The target was the bacterial plasmid maintenance system killer protein.

Target sequence: MRLEFAKAELRSLWEVEKFRIKGLDPEAVTAYRKKVNLLQAASSEVELRNFRALNLEKLKGDRQGQYSIRLTRKWRLILQFKTDHEGRVVVVLELCDYH

Starting nanobody, numbered sequentially along the chain: EVQLVESGGGVVQPGGSLRLSCAASGFTISNSFLYWYRQAAGIERELIASIVFDDDIQYVDSVKGRFTISRDNSENTMYLQMNSLRAEDTGLYYCAAQGNLNKSSSFFRYKIYWGQGTLVTVSS

Nothing was measured in the laboratory: all structures were predicted, and each effect was judged by a computed score for the interface.

## Candidate 1: F33L+Y110E

In the starting nanobody, which served as the first template, Phe33 of CDR1 lay against the target's Lys34 and Asn37. Tyr110 of CDR3 touched target Trp14 and hydrogen-bonded through its backbone to target Gln40. The calculation disfavored the pair of swaps. No reliable binding pose emerged, so the loss of either aromatic ring, or the added charge, could have been responsible.

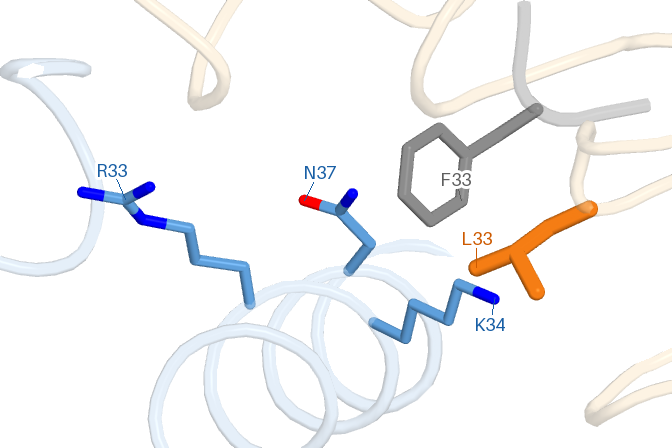
F33L is shown with the old side chain in gray, the new one in orange, and target Arg33, Lys34 and Asn37 in blue. The close-ups each come from a single predicted structure, whose polar contacts are dashed; only those that persist from model to model count as bonds in the text.

## Candidate 2: S50F+Q98L

Ser50 of CDR2 only grazed target Leu38, whereas Gln98 of CDR3 rested on target Asn37 and hydrogen-bonded to Gln40. This candidate was inferior to the template by the score and could not be placed with confidence. Leucine cannot form a side-chain hydrogen bond, although the added bulk at position 50 may also have mattered.

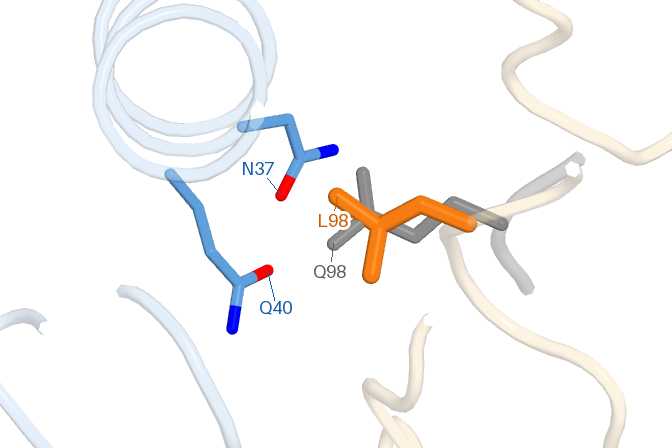
Q98L is shown beside target Asn37 and Gln40.

## Candidate 3: Y35V+R109S

Tyr35 of CDR1 covered target Ala41, and Arg109 of CDR3 lay along target Trp14 and Glu15, hydrogen-bonding to the latter's backbone. Shortening both was disfavored by the calculation. The pose was uncertain, and either smaller side chain may have fallen short of its former partners.

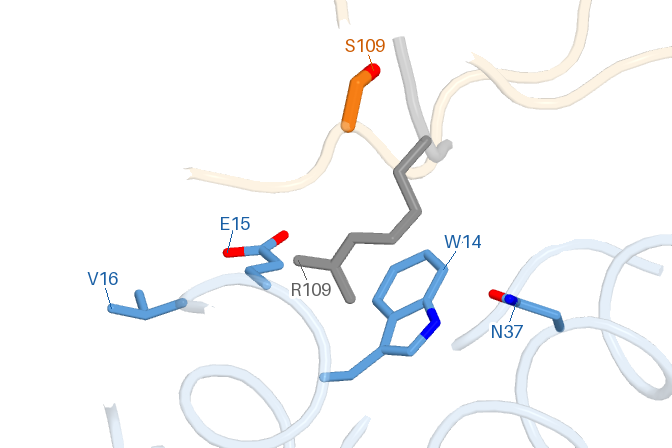
R109S appears with target Trp14, Glu15, Val16 and Asn37.

## Candidate 4: D54E+Q98G

Asp54 of CDR2 had no persistent contact, while binder Gln98 engaged the target's Asn37 and Gln40. By the score the result was inferior, and no dependable pose was found. Removal of the glutamine side chain seemed the likelier cause, since candidate 2 had also replaced it.

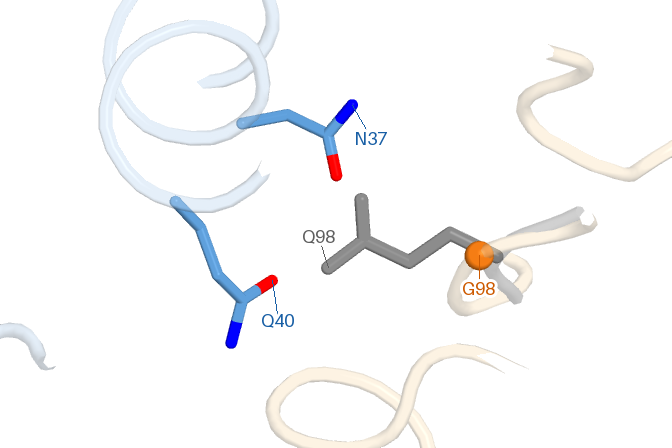
Q98G is drawn next to target Asn37 and Gln40.

## Candidate 5: Q58L+Q98D+L101V

Gln58 of CDR2 leaned on target Phe51. In CDR3, Gln98 met target Asn37 and Gln40, and Leu101 met target Arg33. The calculation strongly disfavored this combination and gave no trustworthy pose. Aspartate may have been too short to stand in for Gln98, but the size of the loss could not be assigned to one swap.

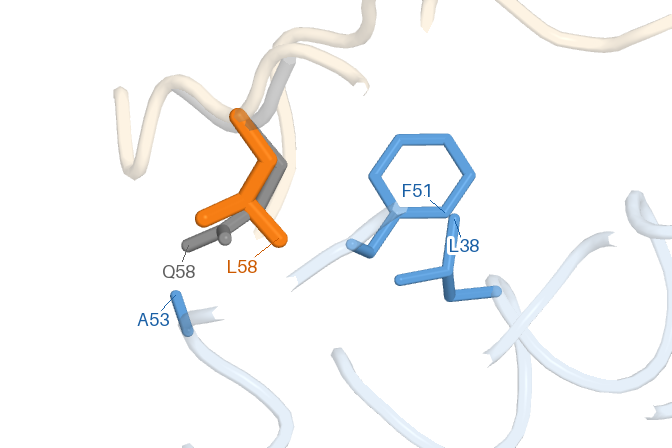
Q58L, laid onto the template's pose, is shown with target Leu38, Phe51 and Ala53.

## Candidate 6: F33T+Y35M

Both swaps fell in CDR1, where Phe33 contacted target Lys34 and Asn37 and Tyr35 contacted target Ala41. The candidate proved inferior by the score, and its placement was unresolved. Together with candidate 3, it suggested that the Tyr35 ring was hard to replace, although that swap was not isolated.

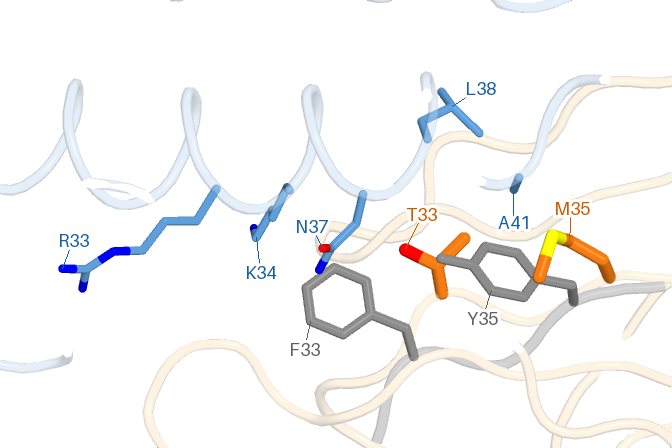
F33T+Y35M is shown with target Arg33, Lys34, Asn37, Leu38 and Ala41.

## Candidate 7: F33H+D54W

Histidine replaced the binder's Phe33 beside target Lys34 and Asn37, and tryptophan replaced its Asp54, which lacked a stable partner. The pair was disfavored by the calculation. Without a credible pose, a more polar ring at position 33 could not be distinguished as a cause from added bulk or lost charge at position 54.

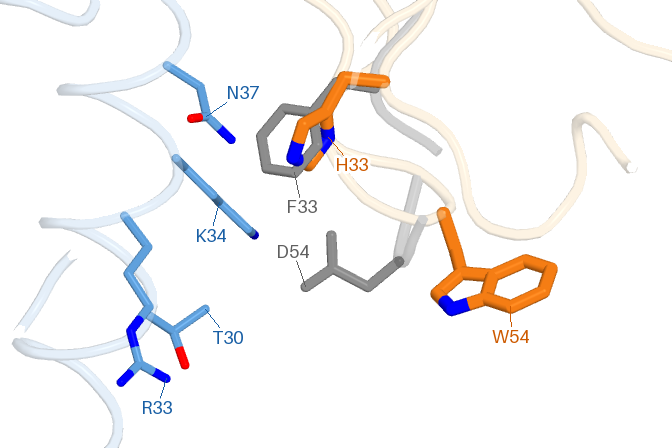
F33H+D54W appears beside target Thr30, Arg33, Lys34 and Asn37.

## Candidate 8: Y110I+I112N

Within CDR3, Tyr110 touched target Trp14 and Gln40, and Ile112 sat against target Gln40 and Ala41. The score was essentially unchanged. Ile110 kept the contact with Trp14 but lacked the backbone hydrogen bond to Gln40, which Asn112 only brushed. A hydrophobic side chain may therefore have sufficed beside Trp14, in contrast to the glutamate of candidate 1.

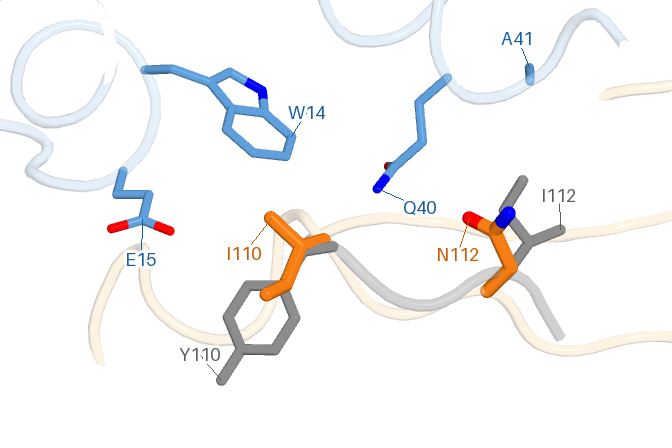
Y110I+I112N is drawn with target Trp14, Glu15, Gln40 and Ala41.

## Candidate 9: D56T+Y59T

In CDR2, Asp56 formed a salt bridge with target Lys34, and Tyr59 skimmed target Asn50 and Phe51. The calculation neither favored nor disfavored the swaps. Thr56 scarcely reached Lys34, and Thr59 remained as peripheral as the tyrosine, so this particular salt bridge appeared dispensable.

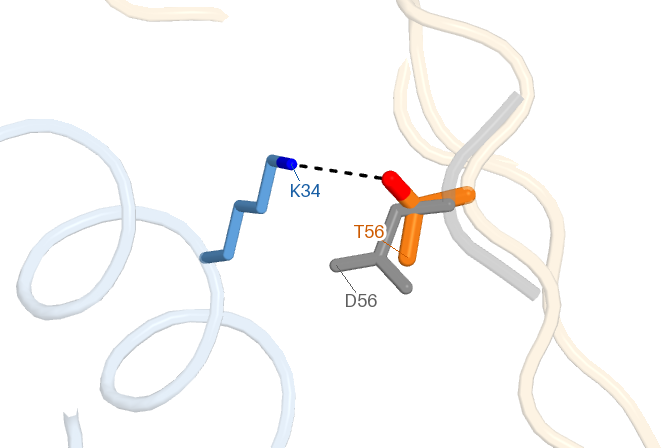
D56T is shown next to target Lys34.

## Candidate 10: D56T+R109N

These swaps removed binder Asp56, the partner of target Lys34, and binder Arg109, which contacted target Trp14 and Glu15. By the score, candidate and template were comparable. Thr56 hydrogen-bonded to Lys34, while Asn109 made no lasting contact. The arginine thus seemed expendable, which pointed toward Y35V as the trouble in candidate 3.

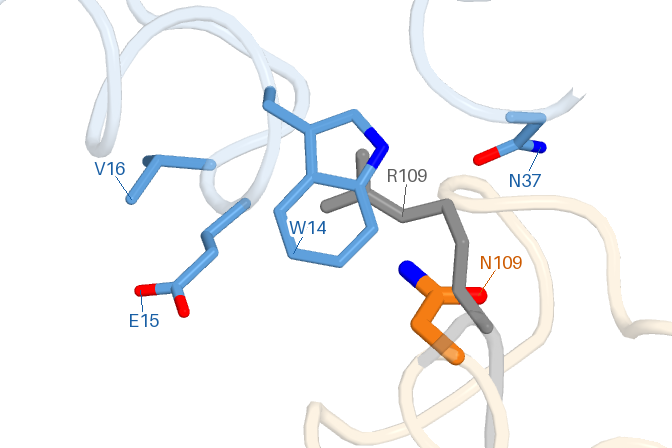
R109N appears with target Trp14, Glu15, Val16 and Asn37.

## Candidate 11: F33S+F53E

Phe33 of CDR1 and Phe53 of CDR2 both pressed on target Lys34, and Phe33 also on Asn37. The calculation was largely indifferent to their replacement. Ser33 only grazed Asn37, Glu53 still lay against Lys34, and the backbone of framework Arg45 gained a hydrogen bond to target Ser43. Either the Phe33 ring was not essential, or the new bond and an acid near the lysine offset its loss.

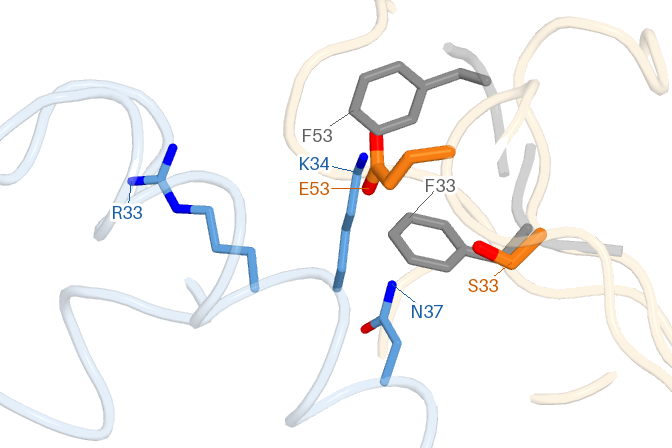
F33S+F53E is shown beside target Arg33, Lys34 and Asn37.

## Candidate 12: S50G+D54T+R109K

On the binder, Ser50 lightly touched target Leu38, Asp54 had no regular partner, and Arg109 met target Trp14 and Glu15. The candidate scored about level with the template, which was still the starting design. None of the new residues held a contact, again suggesting that these side chains had contributed little.

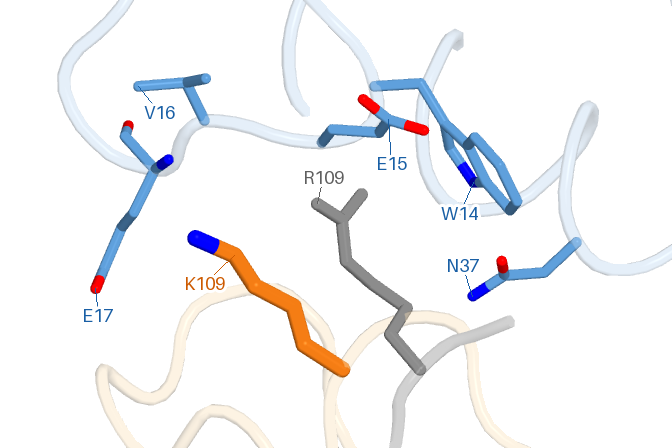
R109K is drawn with target Trp14, Glu15, Val16, Glu17 and Asn37.

## Candidate 13: S106G+F107I

Neither Ser106 nor Phe107 of CDR3 had been in consistent contact with the target. The calculation favored the swaps, and this candidate became the template. Gly106 formed a backbone-to-backbone hydrogen bond with target Glu17, and Ile107 brushed target Glu15. The binder's unchanged Phe108 now paired its backbone with that of Glu15 and lay against Glu15 and Glu17. The flexibility of glycine may have let the loop settle along this stretch, although the swap at position 107 could have shared in the effect.

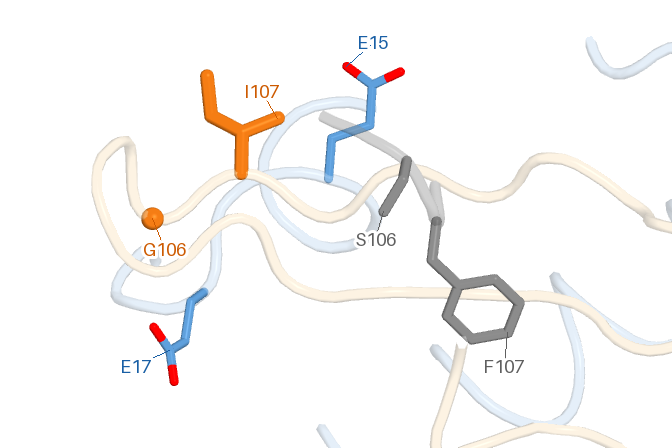
S106G+F107I is shown with target Glu15 and Glu17, the old binder laid onto the new pose.

## Candidate 14: T28R+Q58L

Thr28 of CDR1 had no sustained contact, and Gln58 of CDR2 rested on target Phe51. Superior by the score, this candidate was carried forward as the template. Arg28 likewise found no partner, and Leu58 stayed on Phe51, while a salt bridge between framework Asp61 and target Arg52 was lost. Leucine plausibly suited the nonpolar ring better than an amide did, though an indirect effect of Arg28 was not excluded. In hindsight, Q58L was an unlikely cause of the loss in candidate 5.

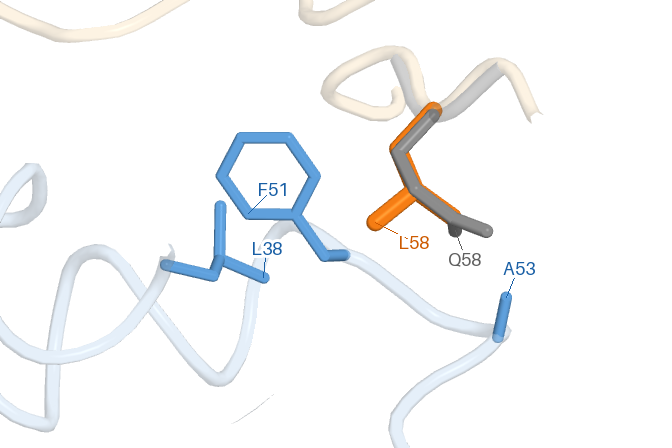
Q58L appears among target Leu38, Phe51 and Ala53.

## Candidate 15: V52D+F53Y+Y110W

Val52 and Phe53 of CDR2 both touched target Lys34, and in this template Tyr110 of CDR3 lay on target Trp14 and Glu15. The three swaps were favored by the calculation and entered the template. Asp52 added a salt bridge to Lys34, against which both it and Tyr53 rested. Trp110 spanned target Trp14 and Asn37, with a hydrogen bond from its backbone to Gln40.

Elsewhere in the binder, Gln98 gained a hydrogen bond to the backbone of target Asn37, Ile112 gained contact with target Gln40, and framework Leu47 exchanged target Ala41 for Glu47. Charge pairing and the broader indole ring were both plausible contributors, but neither was tested alone.

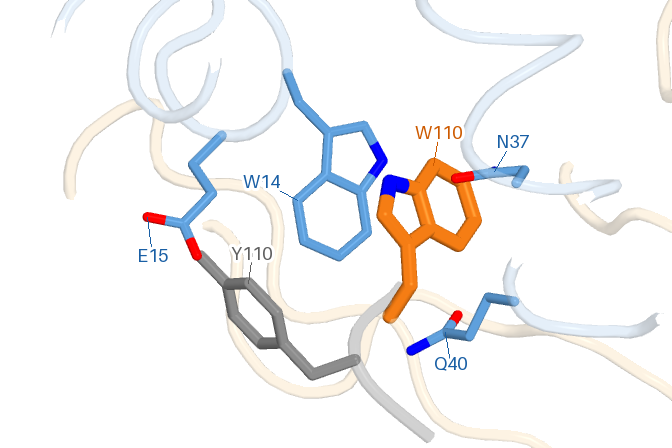
Y110W is shown with target Trp14, Glu15, Asn37 and Gln40.

## Candidate 16: F33Y+I112L

Binder Phe33 contacted target Lys34 and Asn37, and binder Ile112 contacted target Gln40 and Ala41. The result was inferior to the template by the score. Tyr33 preserved the ring's contacts and binder Leu47 regained Ala41, but Leu112 lost Gln40 and hardly reached Ala41. Leucine's different branching may have fitted poorly, although the added hydroxyl at position 33 could not be ruled out.

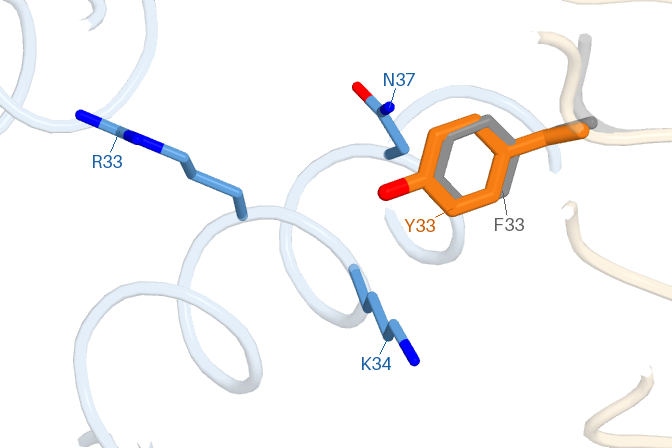
F33Y is drawn beside target Arg33, Lys34 and Asn37.

## Candidate 17: Y53R+Y59T+I112L

In the template, Tyr53 lay on target Lys34, Tyr59 grazed target Asn50 and Phe51, and Ile112 met target Gln40 and Ala41. The calculation disfavored this set. Arg53 held no contact, perhaps repelled by the lysine, while Thr59 stayed marginal and Leu112 again only skimmed Ala41. I112L was shared with candidate 16, yet asparagine had been tolerated there in candidate 8, on an earlier template, so reduced contact at position 112 was an incomplete explanation.

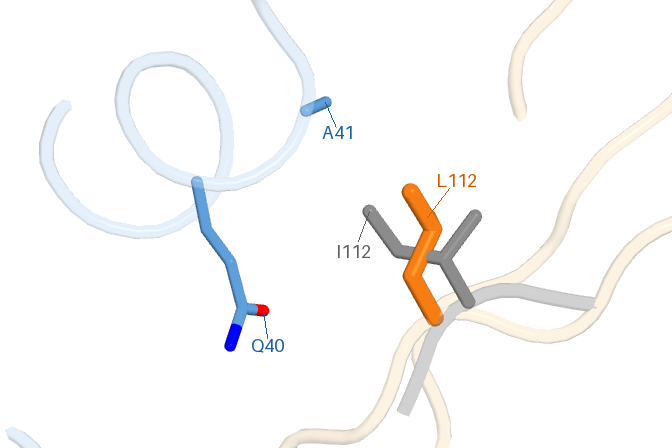
I112L appears next to target Gln40 and Ala41.

## The final design and the target's preferences

Candidate 15 was the best design overall and far superior to the start by the score. It carried T28R+V52D+F53Y+Q58L+S106G+F107I+Y110W.

Final sequence: EVQLVESGGGVVQPGGSLRLSCAASGFRISNSFLYWYRQAAGIERELIASIDYDDDILYVDSVKGRFTISRDNSENTMYLQMNSLRAEDTGLYYCAAQGNLNKSSGIFRWKIYWGQGTLVTVSS

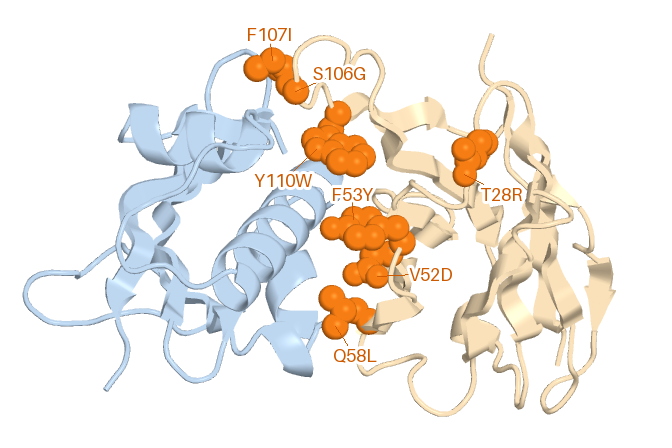
The whole final complex is shown with the target in pale blue, the binder in pale orange, and side chains that differ from the start as orange spheres.

The confidently predicted interface centered on the target helix bearing Lys34, Asn37, Gln40 and Ala41. Around Lys34, the predictions favored acidic and aromatic binder residues: Asp52, Asp54 and Asp56 formed salt bridges in the final model, and Phe33 and Tyr53 lay against the lysine, although several of these positions tolerated substitution. Further along the helix, the binder supplied hydrogen bonds from Gln98 and framework Tyr37, and nonpolar surface from Tyr35 and Ile112.

On either side, the predictions favored hydrophobic cover for the target's aromatic rings, with binder Leu47, Leu58 and Val60 over Phe51 and binder Trp110 against Trp14. They also favored a CDR3 containing Gly106 and Ile107, in which the loop backbone paired with target Glu15 and Glu17.

The changes to avoid were inferred only from combined swaps. Every candidate that replaced binder Gln98 or Tyr35, or put leucine at position 112, was disfavored. On thinner evidence, the predictions also argued against an acid beside target Trp14 or a positive charge beside target Lys34.